The starting design is an 86-residue helical minibinder that lays its second and third helices against a PH domain-containing protein from Clostridia. The changes in binding described here are estimated from modelled structures, and none has been tested by experiment.

Target sequence: MVSVIVLLYYSSQSTKVTFTDEGLRIHGMYGETIPWESIEKVNLLENPPTITMRTNGSALGSNLKGHFNTVEYGAVKLFINTSKSPYIHLQRSDKDIIINFNNSNETNRVYQEIIKHLTKNK

Starting binder sequence: SEEEARRLLRRLIREAEREFRRFAREVERELGRPMTEADFFVFQYMLHKRYEAQGVSDDQQDETYAALKRLFQRYQARAAARAAAQ

Predicted complex (target, then binder):
Amino acid sequence: MVSVIVLLYYSSQSTKVTFTDEGLRIHGMYGETIPWESIEKVNLLENPPTITMRTNGSALGSNLKGHFNTVEYGAVKLFINTSKSPYIHLQRSDKDIIINFNNSNETNRVYQEIIKHLTKNK
Amino acid sequence: SEEEARRLLRRLIREAEREFRRFAREVERELGRPMTEADFFVFQYMLHKRYEAQGVSDDQQDETYAALKRLFQRYQARAAARAAAQ
Repeated sequence: MVSVIVLLYYSSQSTKVTFTDEGLRIHGMYGETIPWESIEKVNLLENPPTITMRTNGSALGSNLKGHFNTVEYGAVKLFINTSKSPYIHLQRSDKDIIINFNNSNETNRVYQEIIKHLTKNK
Repeated sequence: SEEEARRLLRRLIREAEREFRRFAREVERELGRPMTEADFFVFQYMLHKRYEAQGVSDDQQDETYAALKRLFQRYQARAAARAAAQ
């Protein structure tokens, strides 16, 4: 039987993403496939967003996933570890996405891969 | 169809809410305390794994989580009221 402590440990693992022809697949709770053509702009942020309300999401320690309202970006969907920097900000006409990983090198690598896909689709 | 998707969603929500109540009772019985946000997350994560295996769409999963969030907020309010009355 898997204990509650073990399940909480599993749920804090770094977000997994897959690069597909259609778009960026974000796995796990609240995950979705973000079509490449829906992404209007991508930036790296140094600081996490300032949360005003958790509308439909989870907050376990520094790990935030799901739907939040923020001061800087309004309503967003988060897949972040607030103890790590930087953060990838995906701007789209729908709700923005902010995502990072437990390792900053991985965040930078994924950022570069996203840029590569967006350039290829232009 | 859209109507079939709405019927499925209503069924998913009803089932999820029933399971939430069962899980909350079990936590209270086993641990002698109200379910916490951490316990609720564990429940949602287990539910997510089931939906993933069943192929439930991302949108239907998100809607179900929203319904459960509302249910959990009511649960927390009731638990707080009971504690204040003691």

On binder helix 2, Glu37 forms a salt bridge with target Arg54, Phe41 rests on target Ser58 and Leu60, and Val42 meets target Leu7. Binder Gln44 and His48 lie against Met29, part of a target loop running from Gly28 to Gly31.

On binder helix 3, Tyr65 covers Met29 and Tyr30 of that loop, and Asp58 pairs with target Arg25. Binder Asp62 touches target Tyr30, hydrogen-bonds to His67 and forms a salt bridge with Lys77. It and binder Ala66 also make backbone hydrogen bonds with target Asn56, while binder Lys69 sits near target Arg54. Every substitution below is in the binder, and each design is built on and compared with the running best, initially this starting design.

With p.Phe41Tyr + p.Asp58Ser + p.Tyr65Met, predicted affinity falls. The model cannot place this binder reliably, so its new contacts are unknown. Serine lacks the charge that paired with target Arg25, methionine replaces the ring over target Met29 and Tyr30, and tyrosine brings a hydroxyl toward target Leu60. Any of these could contribute.

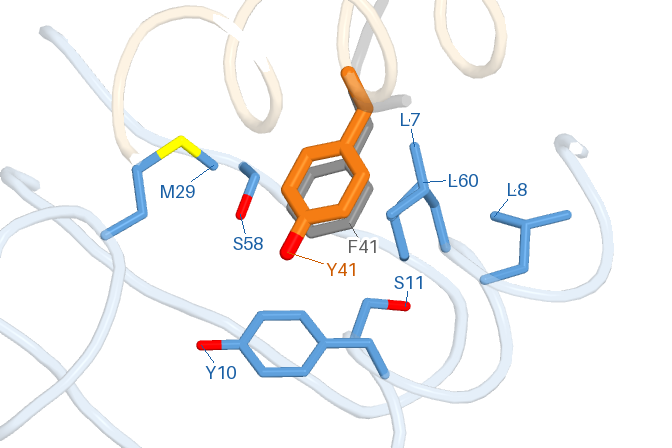
Binder p.Phe41Tyr near target Met29, Ser58 and Leu60, with the old side chain gray, the new one orange and target residues blue. Dashes in these pictures mark polar contacts in a single prediction; the description keeps to bonds found in a majority of the models.

The pair p.Val42Trp + p.Asp62His makes predicted affinity fall sharply, and no dependable pose emerges. Tryptophan is far bulkier than the valine that met target Leu7, and histidine cannot replace aspartate's negative charge beside target Lys77. Crowding and a lost salt bridge are both plausible causes.

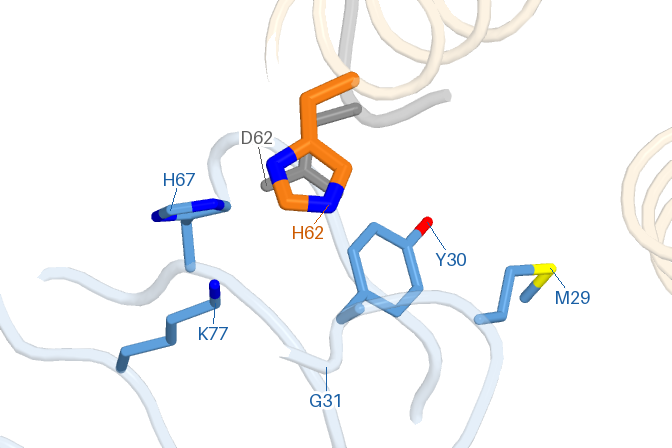
Binder p.Asp62His with target Tyr30, His67 and Lys77.

For p.Ala66Tyr + p.Lys69Glu, predicted affinity falls a long way, and the binder's placement is uncertain. On charge alone, glutamate should suit target Arg54 better than lysine does. However, binder Ala66 lies close against target Asn56, where a tyrosine may not fit, and the two effects cannot be separated.

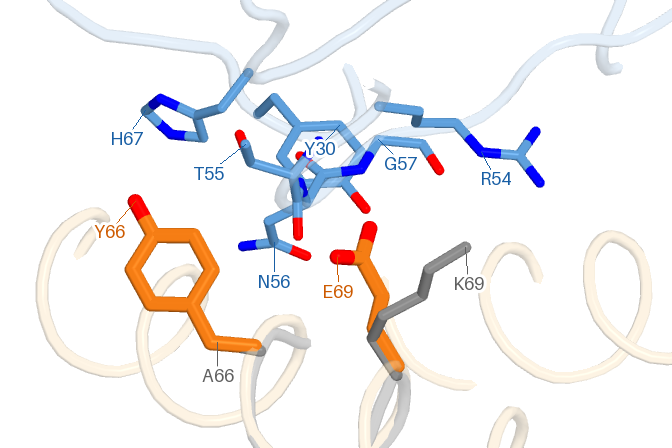
Binder p.Ala66Tyr + p.Lys69Glu laid onto the earlier pose, near target Arg54, Thr55 and Asn56.

On its own, p.His48Phe brings a large fall in predicted affinity. Histidine rested on target Gly28 and Met29, a surface that a nonpolar ring might be expected to suit. With no trustworthy pose for the variant, the contacts leave this result unexplained.

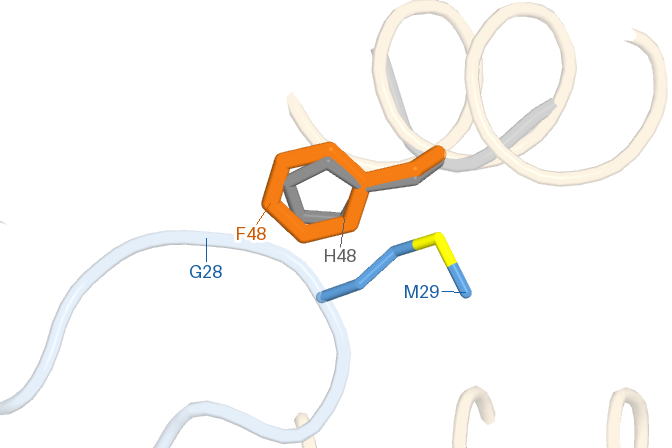
Binder p.His48Phe laid onto the earlier pose, beside target Gly28 and Met29.

Predicted affinity falls steeply with p.Gln44Met + p.Asp58Gln, which also lacks a reliable pose. Methionine removes the polar amide that lay against target Met29, and glutamine at position 58 cannot form a salt bridge with target Arg25. Either loss might matter.

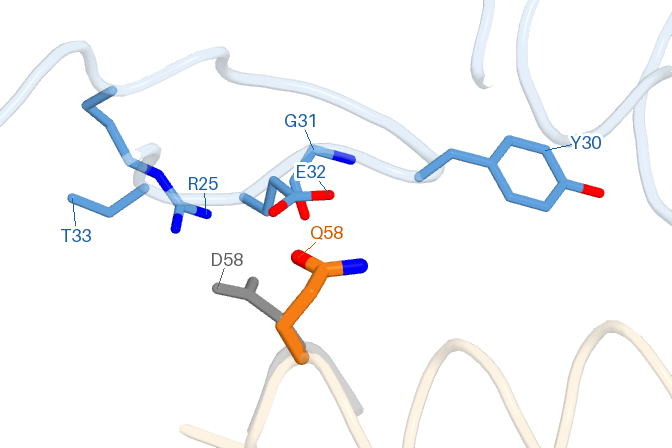
Binder p.Asp58Gln laid onto the earlier pose, near target Arg25 and Glu32.

With p.Lys69Tyr, predicted affinity rises sharply. Lysine held a positive charge close to target Arg54, whereas tyrosine hydrogen-bonds to that arginine and lies across target Thr55 and Asn56. The likely benefit is that repulsion gives way to a ring able both to pack and to bond. Elsewhere, binder Gln44 gains a hydrogen bond to target Tyr30 and binder Asp58 touches target Glu32, although binder Asp62 loses its backbone bond with target Asn56. This design becomes the running best.

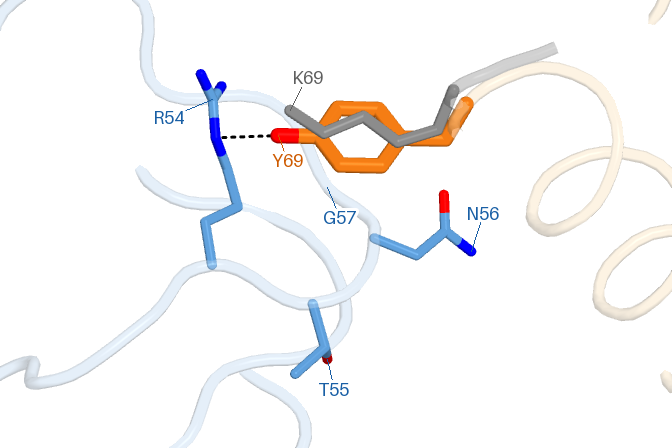
Binder p.Lys69Tyr with target Arg54, Thr55 and Asn56.

Exchanging ring types through p.Phe41Tyr + p.Tyr45Phe causes a large fall in predicted affinity. Binder Tyr41 keeps contact with target Leu7 and Ser58 and adds hydrogen bonds to Arg54 and the Gly57 backbone. Binder position 45 stays on target Tyr10 but trades Met29 for Val2, and the bond from binder Gln44 to target Tyr30 disappears. The new hydrogen bonds may simply fail to repay a weaker hold on the target loop.

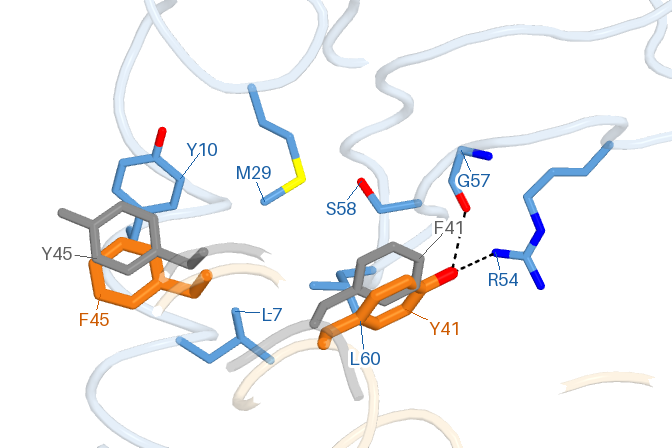
Binder p.Phe41Tyr + p.Tyr45Phe among target Tyr10, Met29, Arg54 and Gly57.

Under p.Ala38Gly + p.Gln44Glu, predicted affinity falls heavily. Binder Glu44 still rests on target Met29 but loses the hydrogen bond to target Tyr30, perhaps because a carboxylate cannot donate one as an amide can. Binder position 38 only grazes the target before and after, though glycine may also destabilize helix 2.

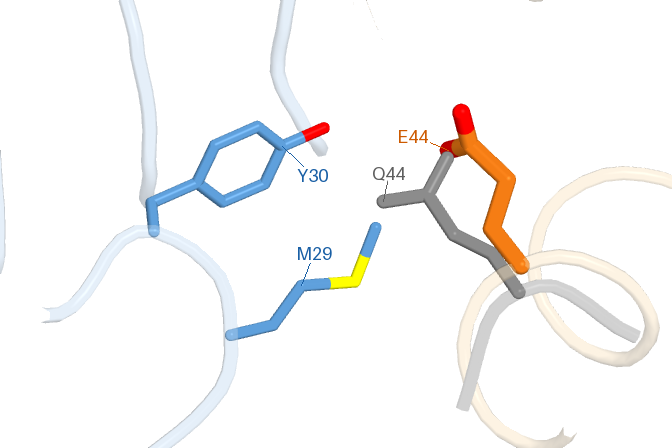
Binder p.Gln44Glu beside target Met29 and Tyr30.

Combining p.His48Phe + p.Tyr65Phe makes predicted affinity rise. Binder Phe48 covers target Gly28 and Met29 as histidine did, while binder Phe65 reaches target Met29 as well as Tyr30. Binder Tyr69 adds packing against target Arg54, although binder Tyr45 leaves target Tyr10 and binder Asp58 leaves target Glu32. Nonpolar rings plausibly suit the methionine, yet p.His48Phe alone did badly in the starting design, so its effect may depend on Phe65 or Tyr69. Both substitutions join the running best.

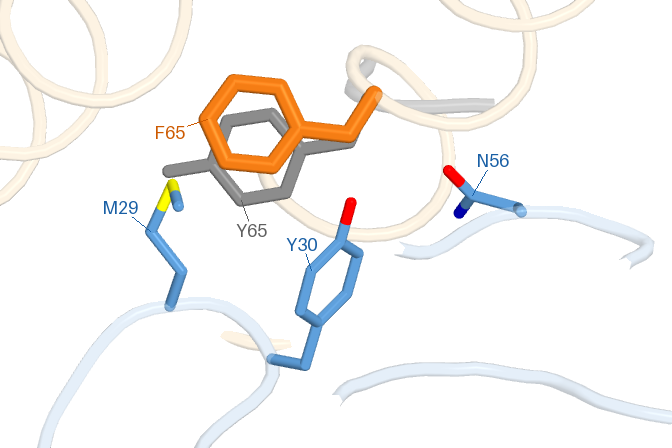
Binder p.Tyr65Phe with target Met29 and Tyr30.

Predicted affinity falls with p.Glu37His + p.Phe41Tyr. Histidine reduces the salt bridge with target Arg54 to a hydrogen bond. Binder Tyr41 stays on target Met29 and Leu60, swapping Ser11 for Leu7 and Ser58, and binder Tyr45 regains target Tyr10. The lost charge pairing is a reasonable suspect, but tyrosine at 41 has also appeared only in designs that lose ground.

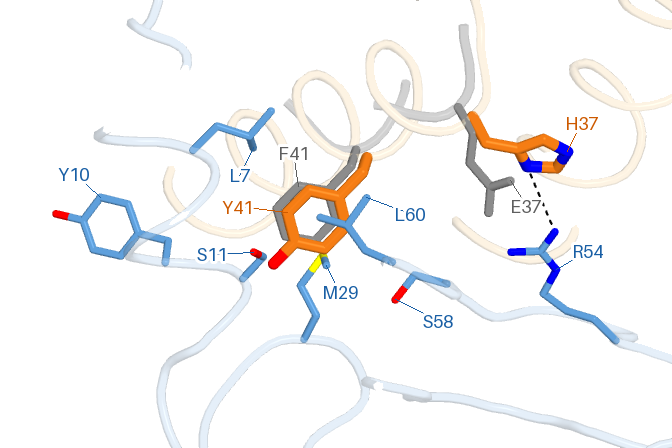
Binder p.Glu37His + p.Phe41Tyr near target Met29, Arg54, Ser58 and Leu60.

The combination p.Gln44Glu + p.Asp62Ser yields a steep fall in predicted affinity and no credible pose. In the running best, these positions hydrogen-bond to target Tyr30 and His67 respectively. Glutamate has already failed to keep the former bond, and serine may be too short for the latter.

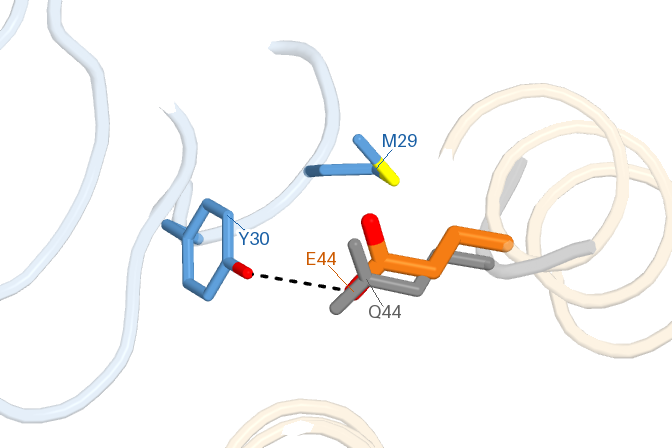
Binder p.Gln44Glu next to target Met29 and Tyr30.

With p.Phe48Leu + p.Tyr69Arg + p.Gln73Lys, predicted affinity falls greatly, and the model settles on no clear placement. Arginine at 69 would restore positive charge beside target Arg54 and remove the ring lying on Thr55 and Asn56. Leucine also offers target Gly28 and Met29 a smaller surface, while binder position 73 had no consistent contact to lose. The blame cannot be assigned to one substitution.

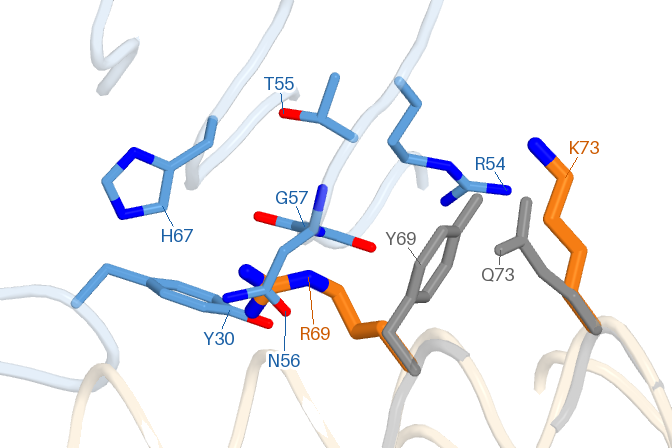
Binder p.Tyr69Arg + p.Gln73Lys laid onto the earlier pose, near target Arg54, Thr55 and Asn56.

A large fall in predicted affinity follows p.Glu37Lys + p.Tyr45Met, again without a dependable pose. Binder Tyr45 only brushed target Met29, whereas binder Glu37 formed a salt bridge with target Arg54. The charge reversal therefore looks the likelier cause, though it is not isolated here.

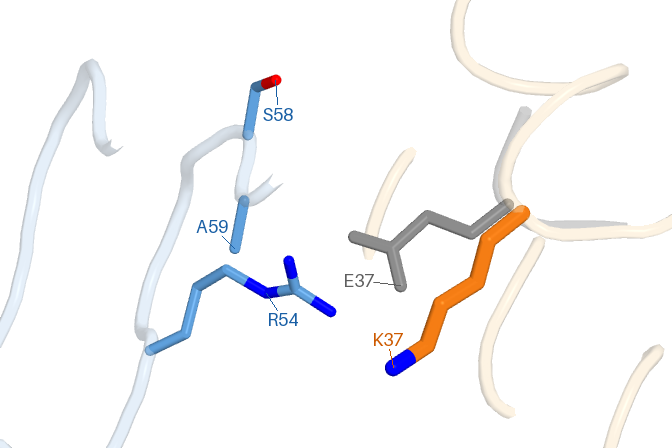
Binder p.Glu37Lys near target Arg54, Ser58 and Ala59.

The single substitution p.Glu37Arg makes predicted affinity fall sharply. The salt bridge with target Arg54 becomes a close approach of positive charges. Binder Tyr69 also loses its hydrogen bond to that arginine, and binder Phe65 slips off target Met29. Gains between binder Phe41 and target Leu7, and between binder Asp62 and target Lys77, do not compensate. Together with the histidine and lysine variants, this suggests that position 37 needs its negative charge.

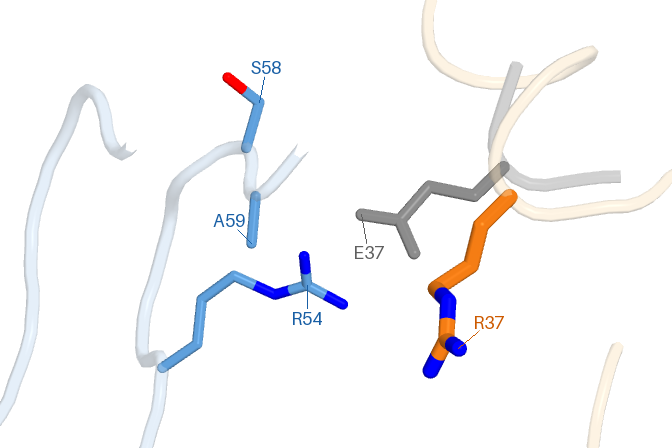
Binder p.Glu37Arg with target Arg54, Ser58 and Ala59.

For p.Val42Met + p.Asp58Glu, the predicted affinity falls by a wide margin. Methionine meets target Leu7 as valine did, and binder Tyr45 picks up target Tyr10. Binder Glu58 keeps its charge but loses the salt bridge with target Arg25, lying instead against the acidic target Glu32. Side-chain length may thus matter as much as charge, although the methionine could share responsibility.

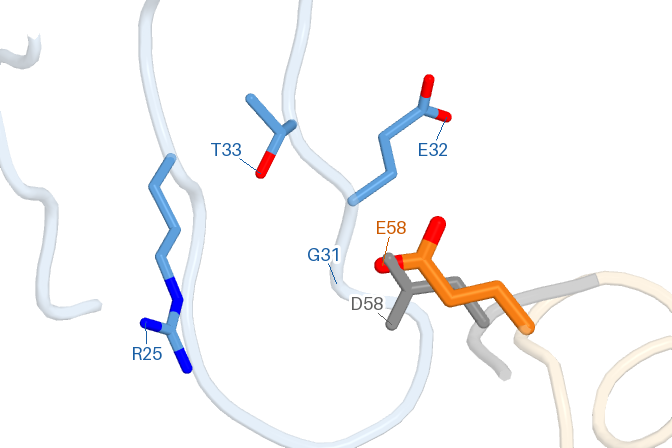
Binder p.Asp58Glu near target Arg25 and Glu32.

Predicted affinity holds about level with p.Leu31Phe + p.Leu71Ala + p.Gln73Arg. Binder position 31 loses a faint contact with target Met1, position 71 has no regular contact either way, and Arg73 just grazes target Arg54. Binder Phe41 gains target Leu7. The substituted sites are peripheral to the interface, which probably explains the tolerance, and the running best is unchanged.

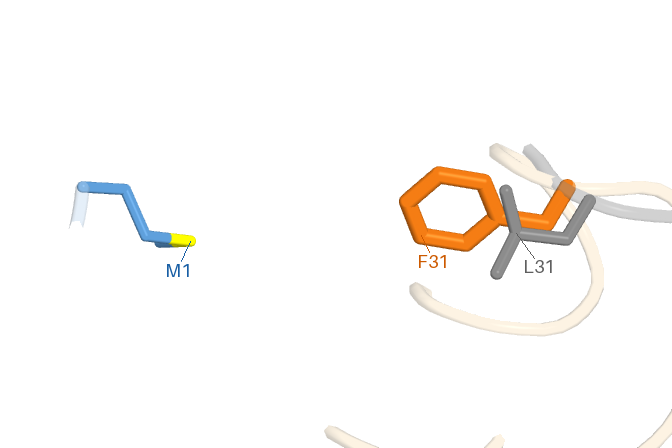
Binder p.Leu31Phe with target Met1.

With p.Val27Phe + p.Asp62Glu + p.Tyr69Asp, predicted affinity falls. Binder position 27 stays clear of the target, and Glu62 keeps the bond to target His67 while reaching Tyr30 and Lys77. Binder Asp69, however, touches only target Asn56, giving up Arg54 and Thr55, and binder Gln44 and Phe65 both lose target Tyr30. An acid at 69 forms no salt bridge here, which suggests that tyrosine offers more than relief from repulsion.

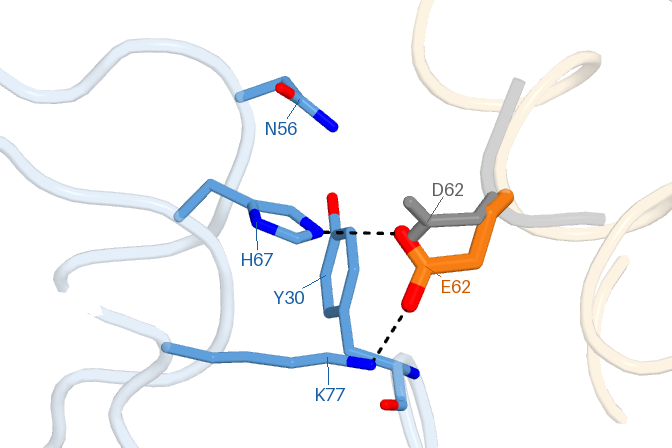
Binder p.Asp62Glu among target Tyr30, Asn56, His67 and Lys77.

Introducing p.Ala38Ile + p.Gln44Lys + p.Gln73Arg makes predicted affinity rise. Binder Lys44 gives up glutamine's packing on target Met29 but hydrogen-bonds to both Tyr30 and Ser58, linking the target's loop to a strand. Binder Ile38 lightly touches target Leu60, and Arg73 has no consistent contact. Binder Asp62 gains hydrogen bonds with target Asn56 and a salt bridge with Lys77. The long lysine donor is an appealing explanation, but no design isolates it. All three substitutions enter the running best.

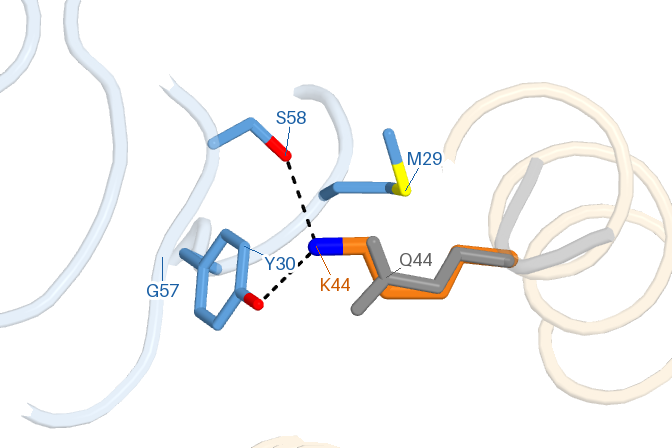
Binder p.Gln44Lys with target Met29, Tyr30 and Ser58.

That design is the best overall, carrying p.Ala38Ile + p.Gln44Lys + p.His48Phe + p.Tyr65Phe + p.Lys69Tyr + p.Gln73Arg. Its predicted affinity is far above that of the start, and its interface is modelled with confidence.

Final binder sequence: SEEEARRLLRRLIREAEREFRRFAREVERELGRPMTEIDFFVFKYMLFKRYEAQGVSDDQQDETFAALYRLFRRYQARAAARAAAQ

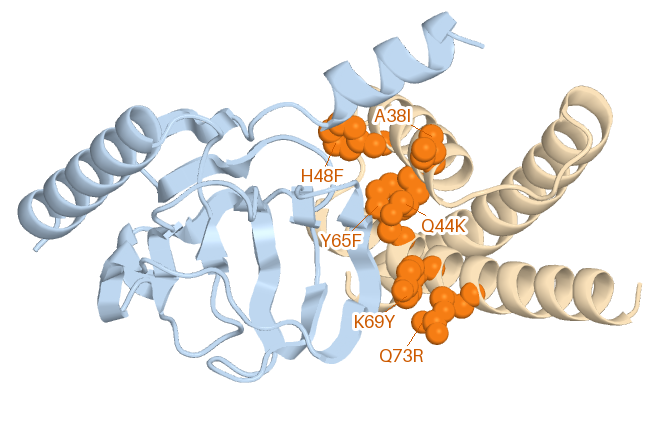
The whole final complex, with the target pale blue, the binder pale orange and side chains that differ from the start as orange spheres.

The predictions favor a binder that surrounds target Met29 with aromatic rings: Phe41, Tyr45, Phe48 and Phe65, with Phe48 supported only alongside Phe65 and Tyr69. They favor a hydrogen-bond donor at binder position 44, such as lysine reaching target Tyr30 and Ser58. Around target Arg54, the best-supported preferences are glutamate at binder position 37 and tyrosine at 69, since each rests on a single substitution. The models also favor keeping binder Asp58 for target Arg25, Asp62 for target Asn56, His67 and Lys77, and the small Ala66 against target Asn56.

The clearest thing to avoid is positive charge at binder position 37 or 69, beside target Arg54. Tyrosine at 41 or 66, larger residues at 42, glutamate at 44, acids at 69 and replacements for Tyr45, Asp58 or Asp62 also accompany lower predicted affinity, though always in combination with other changes. Across these designs, the predictions favor rings on the target's exposed loop and acids of the right reach facing its basic side chains.